# Fitting a helical minibinder to a charged face of TraD

The site on conjugal transfer protein TraD, from Alphaproteobacteria, posed a problem of mixed chemistry. Its largely helical surface presented a cluster of basic side chains, a short nonpolar stretch and several acidic groups. A binder had to cover the nonpolar part while accommodating charges of both signs around it. The starting point was a 90-residue helical minibinder, and each variant was made from, and compared with, the best design up to that point, called the working design. All structures and effects on binding described here were computed predictions, and none was measured.

Target sequence: MRTWQVERRKRTRHLIELGGLVVKAGIVELTNDDRAIIYGTMLWIAAKLRSHEGERARDQWAAKGKEAFDAERHEEQNSQ

Starting binder sequence: LSPSMERDVVRLRKKTVKAIEKLAELADNPYDERIARKVERLIASAERAIEEIREKHGDEDEELRRILKILERILEDVRKIEEEILEDAA

Structure prediction before any mutation:
Amino acid sequence: MRTWQVERRKRTRHLIELGGLVVKAGIVELTNDDRAIIYGTMLWIAAKLRSHEGERARDQWAAKGKEAFDAERHEEQNSQ
Amino acid sequence: LSPSMERDVVRLRKKTVKAIEKLAELADNPYDERIARKVERLIASAERAIEEIREKHGDEDEELRRILKILERILEDVRKIEEEILEDAA
């Protein structure tokens, strides 16, 4: 298998995973799949991260995301 | 949405996301037949959930109808991407 095929597959996986987070958060149905609204939301997030509040926002969002991932794992463990 | 409809939508979204996450694994490991079969089972499971929701709640709620169409379109995209991954690996 060629090296460029391996790297392409890793990039494809990564892009699918990023899109999956948007779906997981429920954003697609909340925005009625409006790409302009979704993009505008991402621009607001980027502006917040660049602002003087960016470090705090990063910490708060990381904690929220970790909480959500942990809850997902907890549900899987309870079904075993 | 009613509480019952909301619970059903949350469950459907989780099934849809599981299909997407497994599709991502297939993209990285396209020769693994176990991953491909699991993608197909997860898609089928989510599609069955859509039909069950339509049977249970009918077609009267506009918001639910719209949400189901969106998630259905996402699953169609998952199926098409799976096909492309497998064809490219062949």

## The binding face of helix 1

The first variant carried I20→Y in binder helix 1, where the isoleucine had packed against target V23. Placed in the working design, the replacement appeared unfavorable to predicted binding and was not kept. The tyrosine lay against target I16, G19 and G20 and formed a hydrogen bond to the I16 backbone, but no longer packed on V23. The new contacts apparently did not make up for losing an aliphatic fit against the valine.

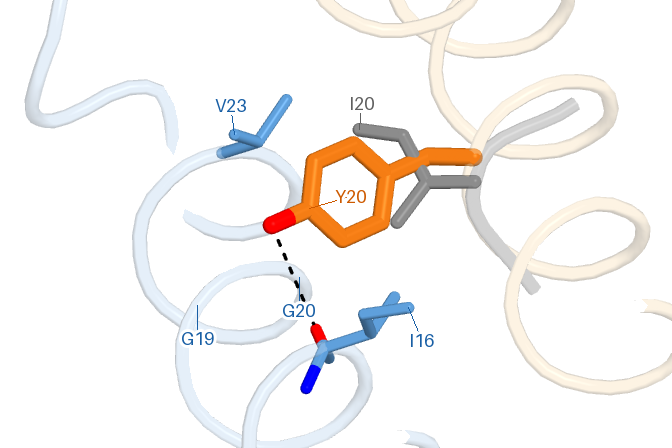
The I20→Y replacement beside target I16, G19, G20 and V23, with the old side chain in gray, the new one in orange and target residues in blue. Dashes in these pictures mark polar contacts in a single prediction; the text follows the consensus of the predictions, so the two can differ.

K14→R altered a binder lysine that formed a salt bridge with target E75. This variant brought neither gain nor loss in predicted binding, and the lysine stayed. Arginine made the same salt bridge, suggesting that either long, basic side chain could serve this glutamate.

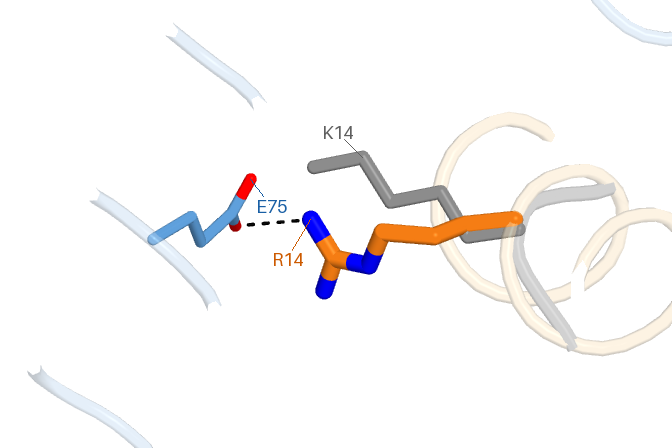
The K14→R replacement with target E75.

Near the end of helix 1, A27→E replaced an alanine that rested against target T12 and R13. This change within the binding region strongly disfavored predicted binding and was discarded. The variant could not be placed on the target with confidence, so no new contacts could be assigned. Although glutamate might have paired with the nearby arginines, a likely explanation was that the helices approached too closely here to admit a larger, polar group.

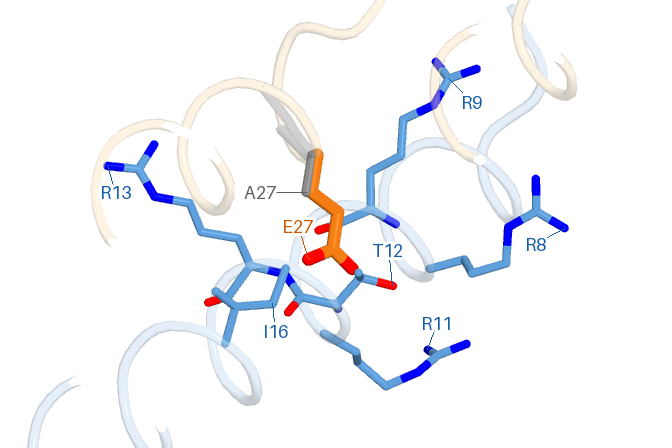
The A27→E variant laid onto the earlier design's pose, with target R8, R9, R11, T12, R13 and I16.

V17→Q + E25→W + A27→N changed helix 1 in three places. Binder V17 had packed on target V23 and K24, binder E25 had only grazed target R13, and binder A27 had lain against target T12 and R13. With these replacements on the binder, predicted binding fell far below that of the working design, and the set was dropped. No reliable arrangement of the complex emerged, and this variant alone could not show which replacement was responsible.

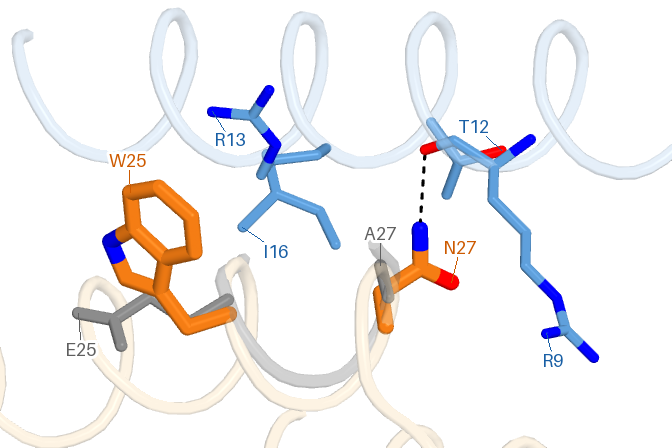
The A27→N and E25→W replacements with target R9, T12, R13 and I16.

A27→N was then made alone, again removing the alanine that faced target T12 and R13. In this case too, predicted binding suffered severely, and the alanine was retained. The binder's position was again uncertain. Asparagine was thus enough to cause a loss like that of the triple variant, leaving the effects of V17→Q and E25→W unknown. Because a neutral and an acidic side chain both fared badly, size or polarity seemed a better explanation than charge.

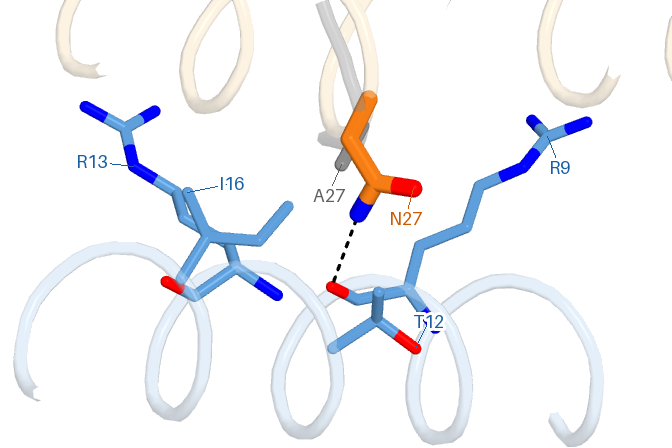
The A27→N replacement with target R9, T12, R13 and I16.

## The loop after helix 1 and the face of helix 3

In the binder loop following helix 1, P30→R replaced a proline that packed on target R9. In essence, it pushed predicted binding downward, and it was not adopted. The arginine still packed on R9, and binder R13 gained a contact with target K24, but the new positive charge sat close to target R8 and R9. Repulsion was the probable cause, perhaps compounded by the loss of proline's restraint on the loop.

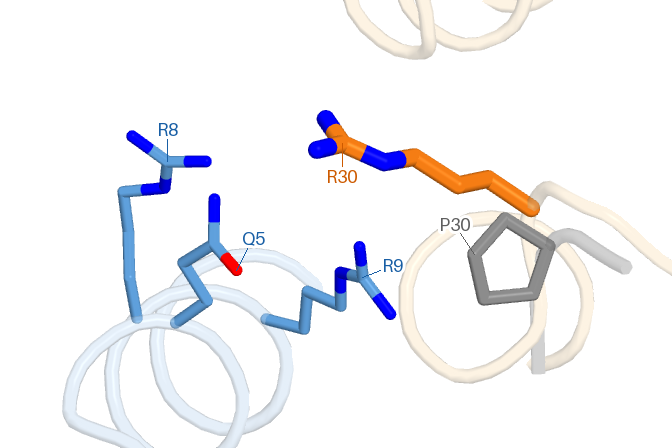
The P30→R replacement with target Q5, R8 and R9.

L71→Y changed a leucine in binder helix 3 that made only marginal contact with target E29. In the working design it appeared favorable to predicted binding, and it was carried forward. The tyrosine both packed on E29 and formed a hydrogen bond with it. Its longer reach and hydroxyl group probably suited a glutamate better than leucine's purely nonpolar tip. The gain came even though binder I70 lost its packing on target V28, and binder I74 its packing on target V23.

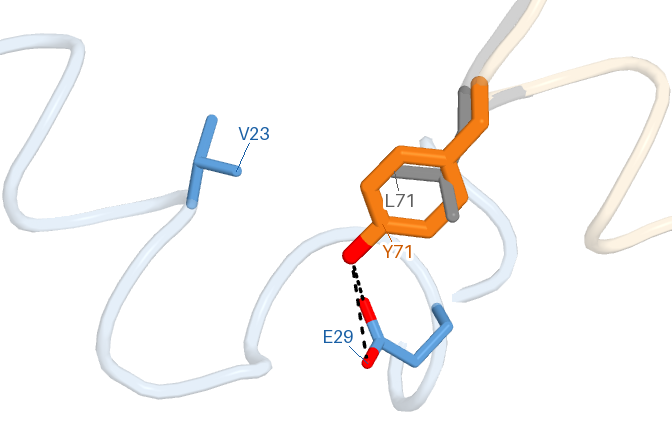
The L71→Y replacement with target V23 and E29.

Y31→E returned to the loop. The binder tyrosine had formed a hydrogen bond with target R9 in the starting design, but only brushed it in the working design. The variant was predicted to bind the target better and was kept, alongside Y71. The glutamate formed a salt bridge with R9, which plausibly turned a marginal contact into a firm one. Together with the result at position 30, this suggested that the target's arginine cluster preferred negative charge in the facing loop.

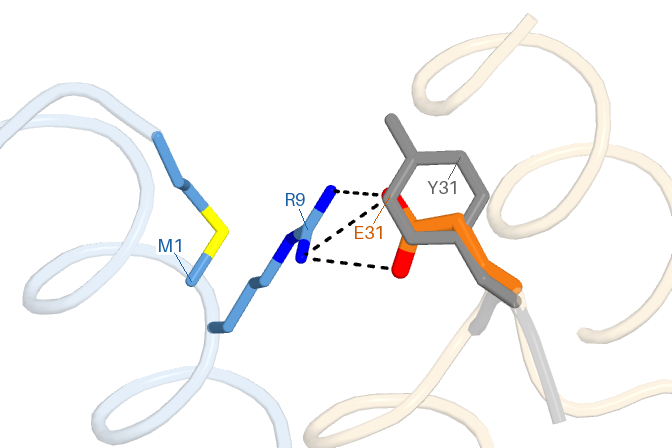
The Y31→E replacement with target M1 and R9.

## The end of helix 1 and positions away from the target

V78→T altered a valine in binder helix 3 that had no stable contact with the target. It had a neutral influence on predicted binding and was left out. The threonine also made no lasting contact, although binder A24 regained packing on target E17. Exchanging side chains of similar shape away from the interface seemed to matter little.

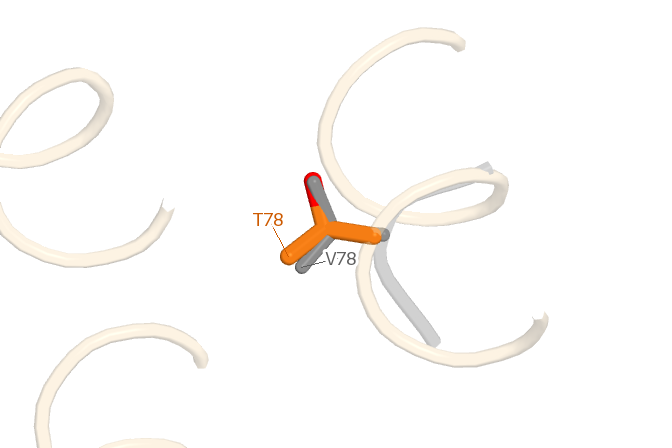
The V78→T replacement, with no target residue close enough to be drawn.

D28→E + A36→I + R79→K combined one interface position with two outside it. Binder D28, at the end of helix 1, had packed on target R13 and formed a salt bridge with it, while A36 in helix 2 and R79 in helix 3 had no steady partner on the target. With this set on the binder, predicted binding rose, and all three replacements entered the working design. Binder E28 kept both interactions with R13, and neither I36 nor K79 engaged the target, so the contacts did not explain the gain. Glutamate's extra reach or a steadier binder fold might have contributed, but no replacement could be credited individually.

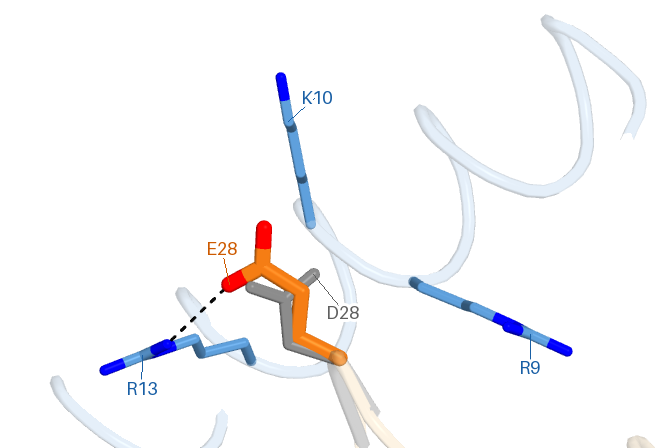
The D28→E replacement with target R9, K10 and R13.

D59→T replaced a binder loop aspartate that made no consistent contact with the target. Predicted binding was unaffected, and the aspartate remained. Threonine likewise found no partner, which probably explained why removing this charge made little difference.

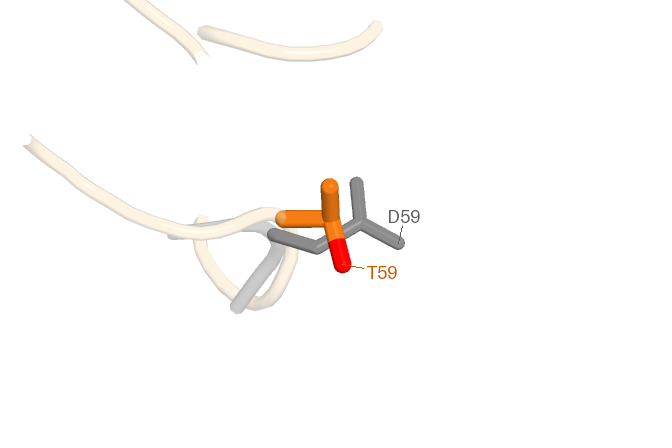
The D59→T replacement, with no target residue near enough to be shown.

V10→A shortened a side chain in binder helix 1 that had no persistent target contact. It left predicted binding essentially where it was and was not taken up. The alanine also stayed out of the interface, so the valine's extra bulk seemed unnecessary for recognition.

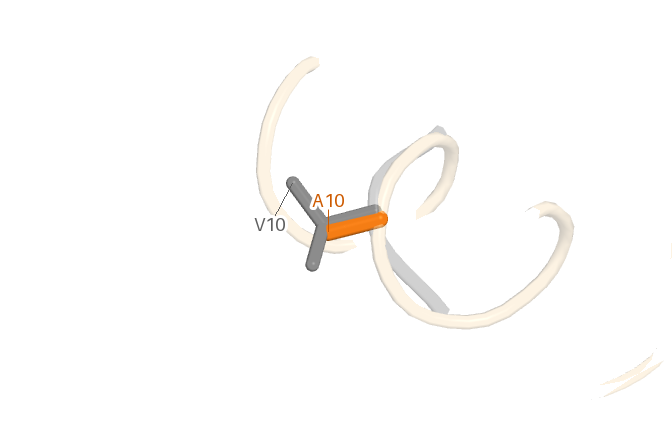
The V10→A replacement, with no target residue within drawing range.

V10→A + E33→P + K69→R altered one position in each binder helix, none of them in steady contact with the target. The combination appeared inconsequential for predicted binding, and the working design was unchanged. None of the new side chains engaged the target. Proline can disrupt a helix, but position 33 lay at the start of helix 2, where it is generally easier to accommodate.

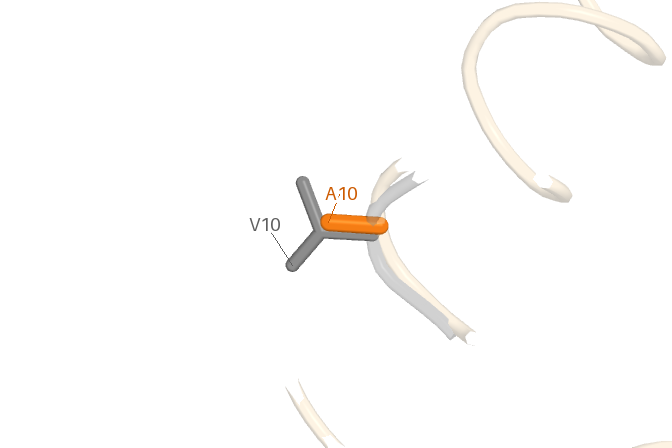
The V10→A position of the combined variant, with no target residue close enough to be drawn.

## The arginine cluster and the nonpolar stretch

Near the binder's C-terminus, D88→E lengthened an acidic side chain that formed a salt bridge with target R8. The variant showed no gain or loss in predicted binding, so the aspartate stayed. Glutamate preserved the bridge, implying that the flexible arginine could accommodate either length.

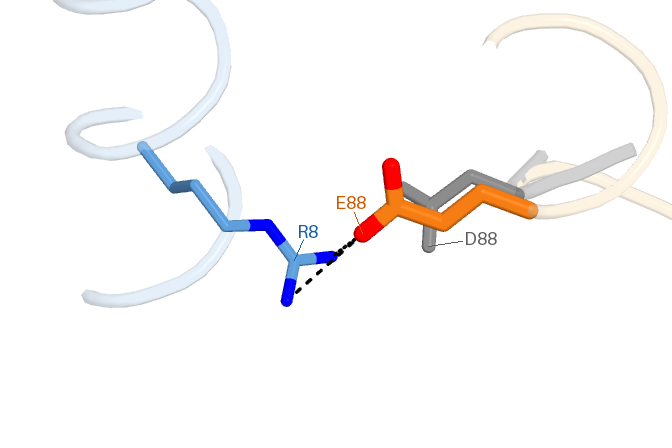
The D88→E replacement with target R8.

P30→R was made again, now between binder E28 and E31, with the proline still packed on target R9. In this setting it also disfavored predicted binding and was rejected. The arginine packed on R9 but once more brought like charge close to target R8 and R9. Binder E28 gained packing on target R9 and K10, while binder D88 lost its salt bridge with target R8, and binder R13 its contact with target K24. The neighboring acidic residues apparently could not offset the cost of arginine here.

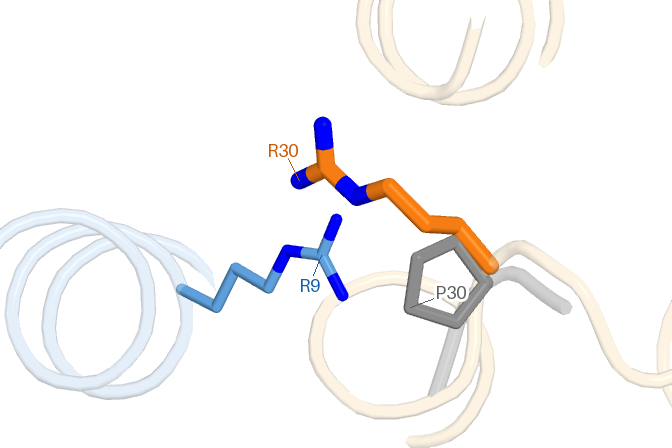
The P30→R replacement with target R9.

I20→L exchanged the binder isoleucine that packed on target V23 for its isomer. With leucine on the binder, predicted binding was flat relative to the working design, and isoleucine was retained. Unlike tyrosine, leucine kept the V23 contact. The position therefore seemed to suit a medium-sized aliphatic side chain, whatever its branching.

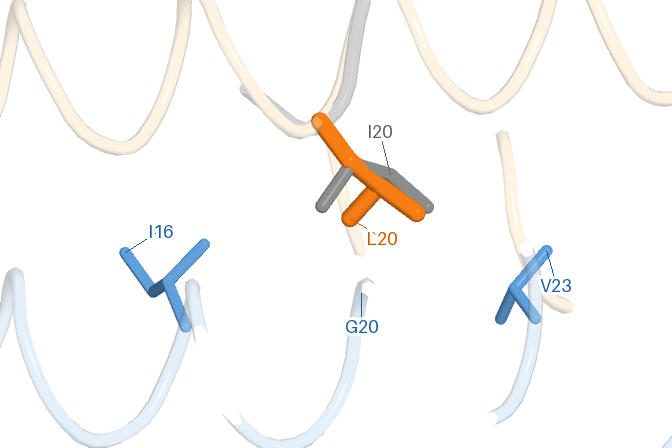
The I20→L replacement with target I16, G20 and V23.

## The resulting complex

The best design overall carried D28→E + Y31→E + A36→I + L71→Y + R79→K. It was predicted to bind far better than the starting design, and its interface was modelled with confidence.

Final binder sequence: LSPSMERDVVRLRKKTVKAIEKLAELAENPEDERIIRKVERLIASAERAIEEIREKHGDEDEELRRILKIYERILEDVKKIEEEILEDAA

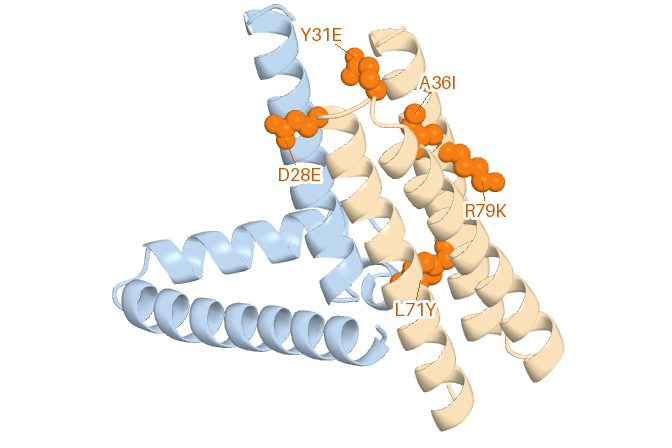
The whole final complex, with the target in pale blue, the binder in pale orange and the side chains that differ from the start as orange spheres.

## What this target wants from a binder

The predictions favored a closely fitted, nonpolar face on binder helix 1. Binder V17 and I20 covered target V23, binder L23 and A24 lay on target I16, and binder A27 fitted against target T12 and R13. Position 20 accepted isoleucine or leucine, while position 27 appeared to need a side chain as small as alanine.

Around that face, the predictions favored complementary charges. Acidic side chains at binder positions 28, 31 and 88 met target R13, R9 and R8, respectively, with binder P30 packed on R9. Lysine or arginine at binder position 14 served target E75. Binder R13 and E21 paired with target E29 and K24, although neither was varied. On helix 3, tyrosine was preferred to leucine at position 71, where it offered target E29 both packing and a hydrogen bond, supported by binder I67 on E29 and binder I70 on target N32 and D33.

The predictions argued most strongly against larger polar side chains at binder position 27, and also against tyrosine at position 20 and arginine at position 30, opposite the target's own arginines. Replacements confined to positions outside the interface offered no predicted benefit.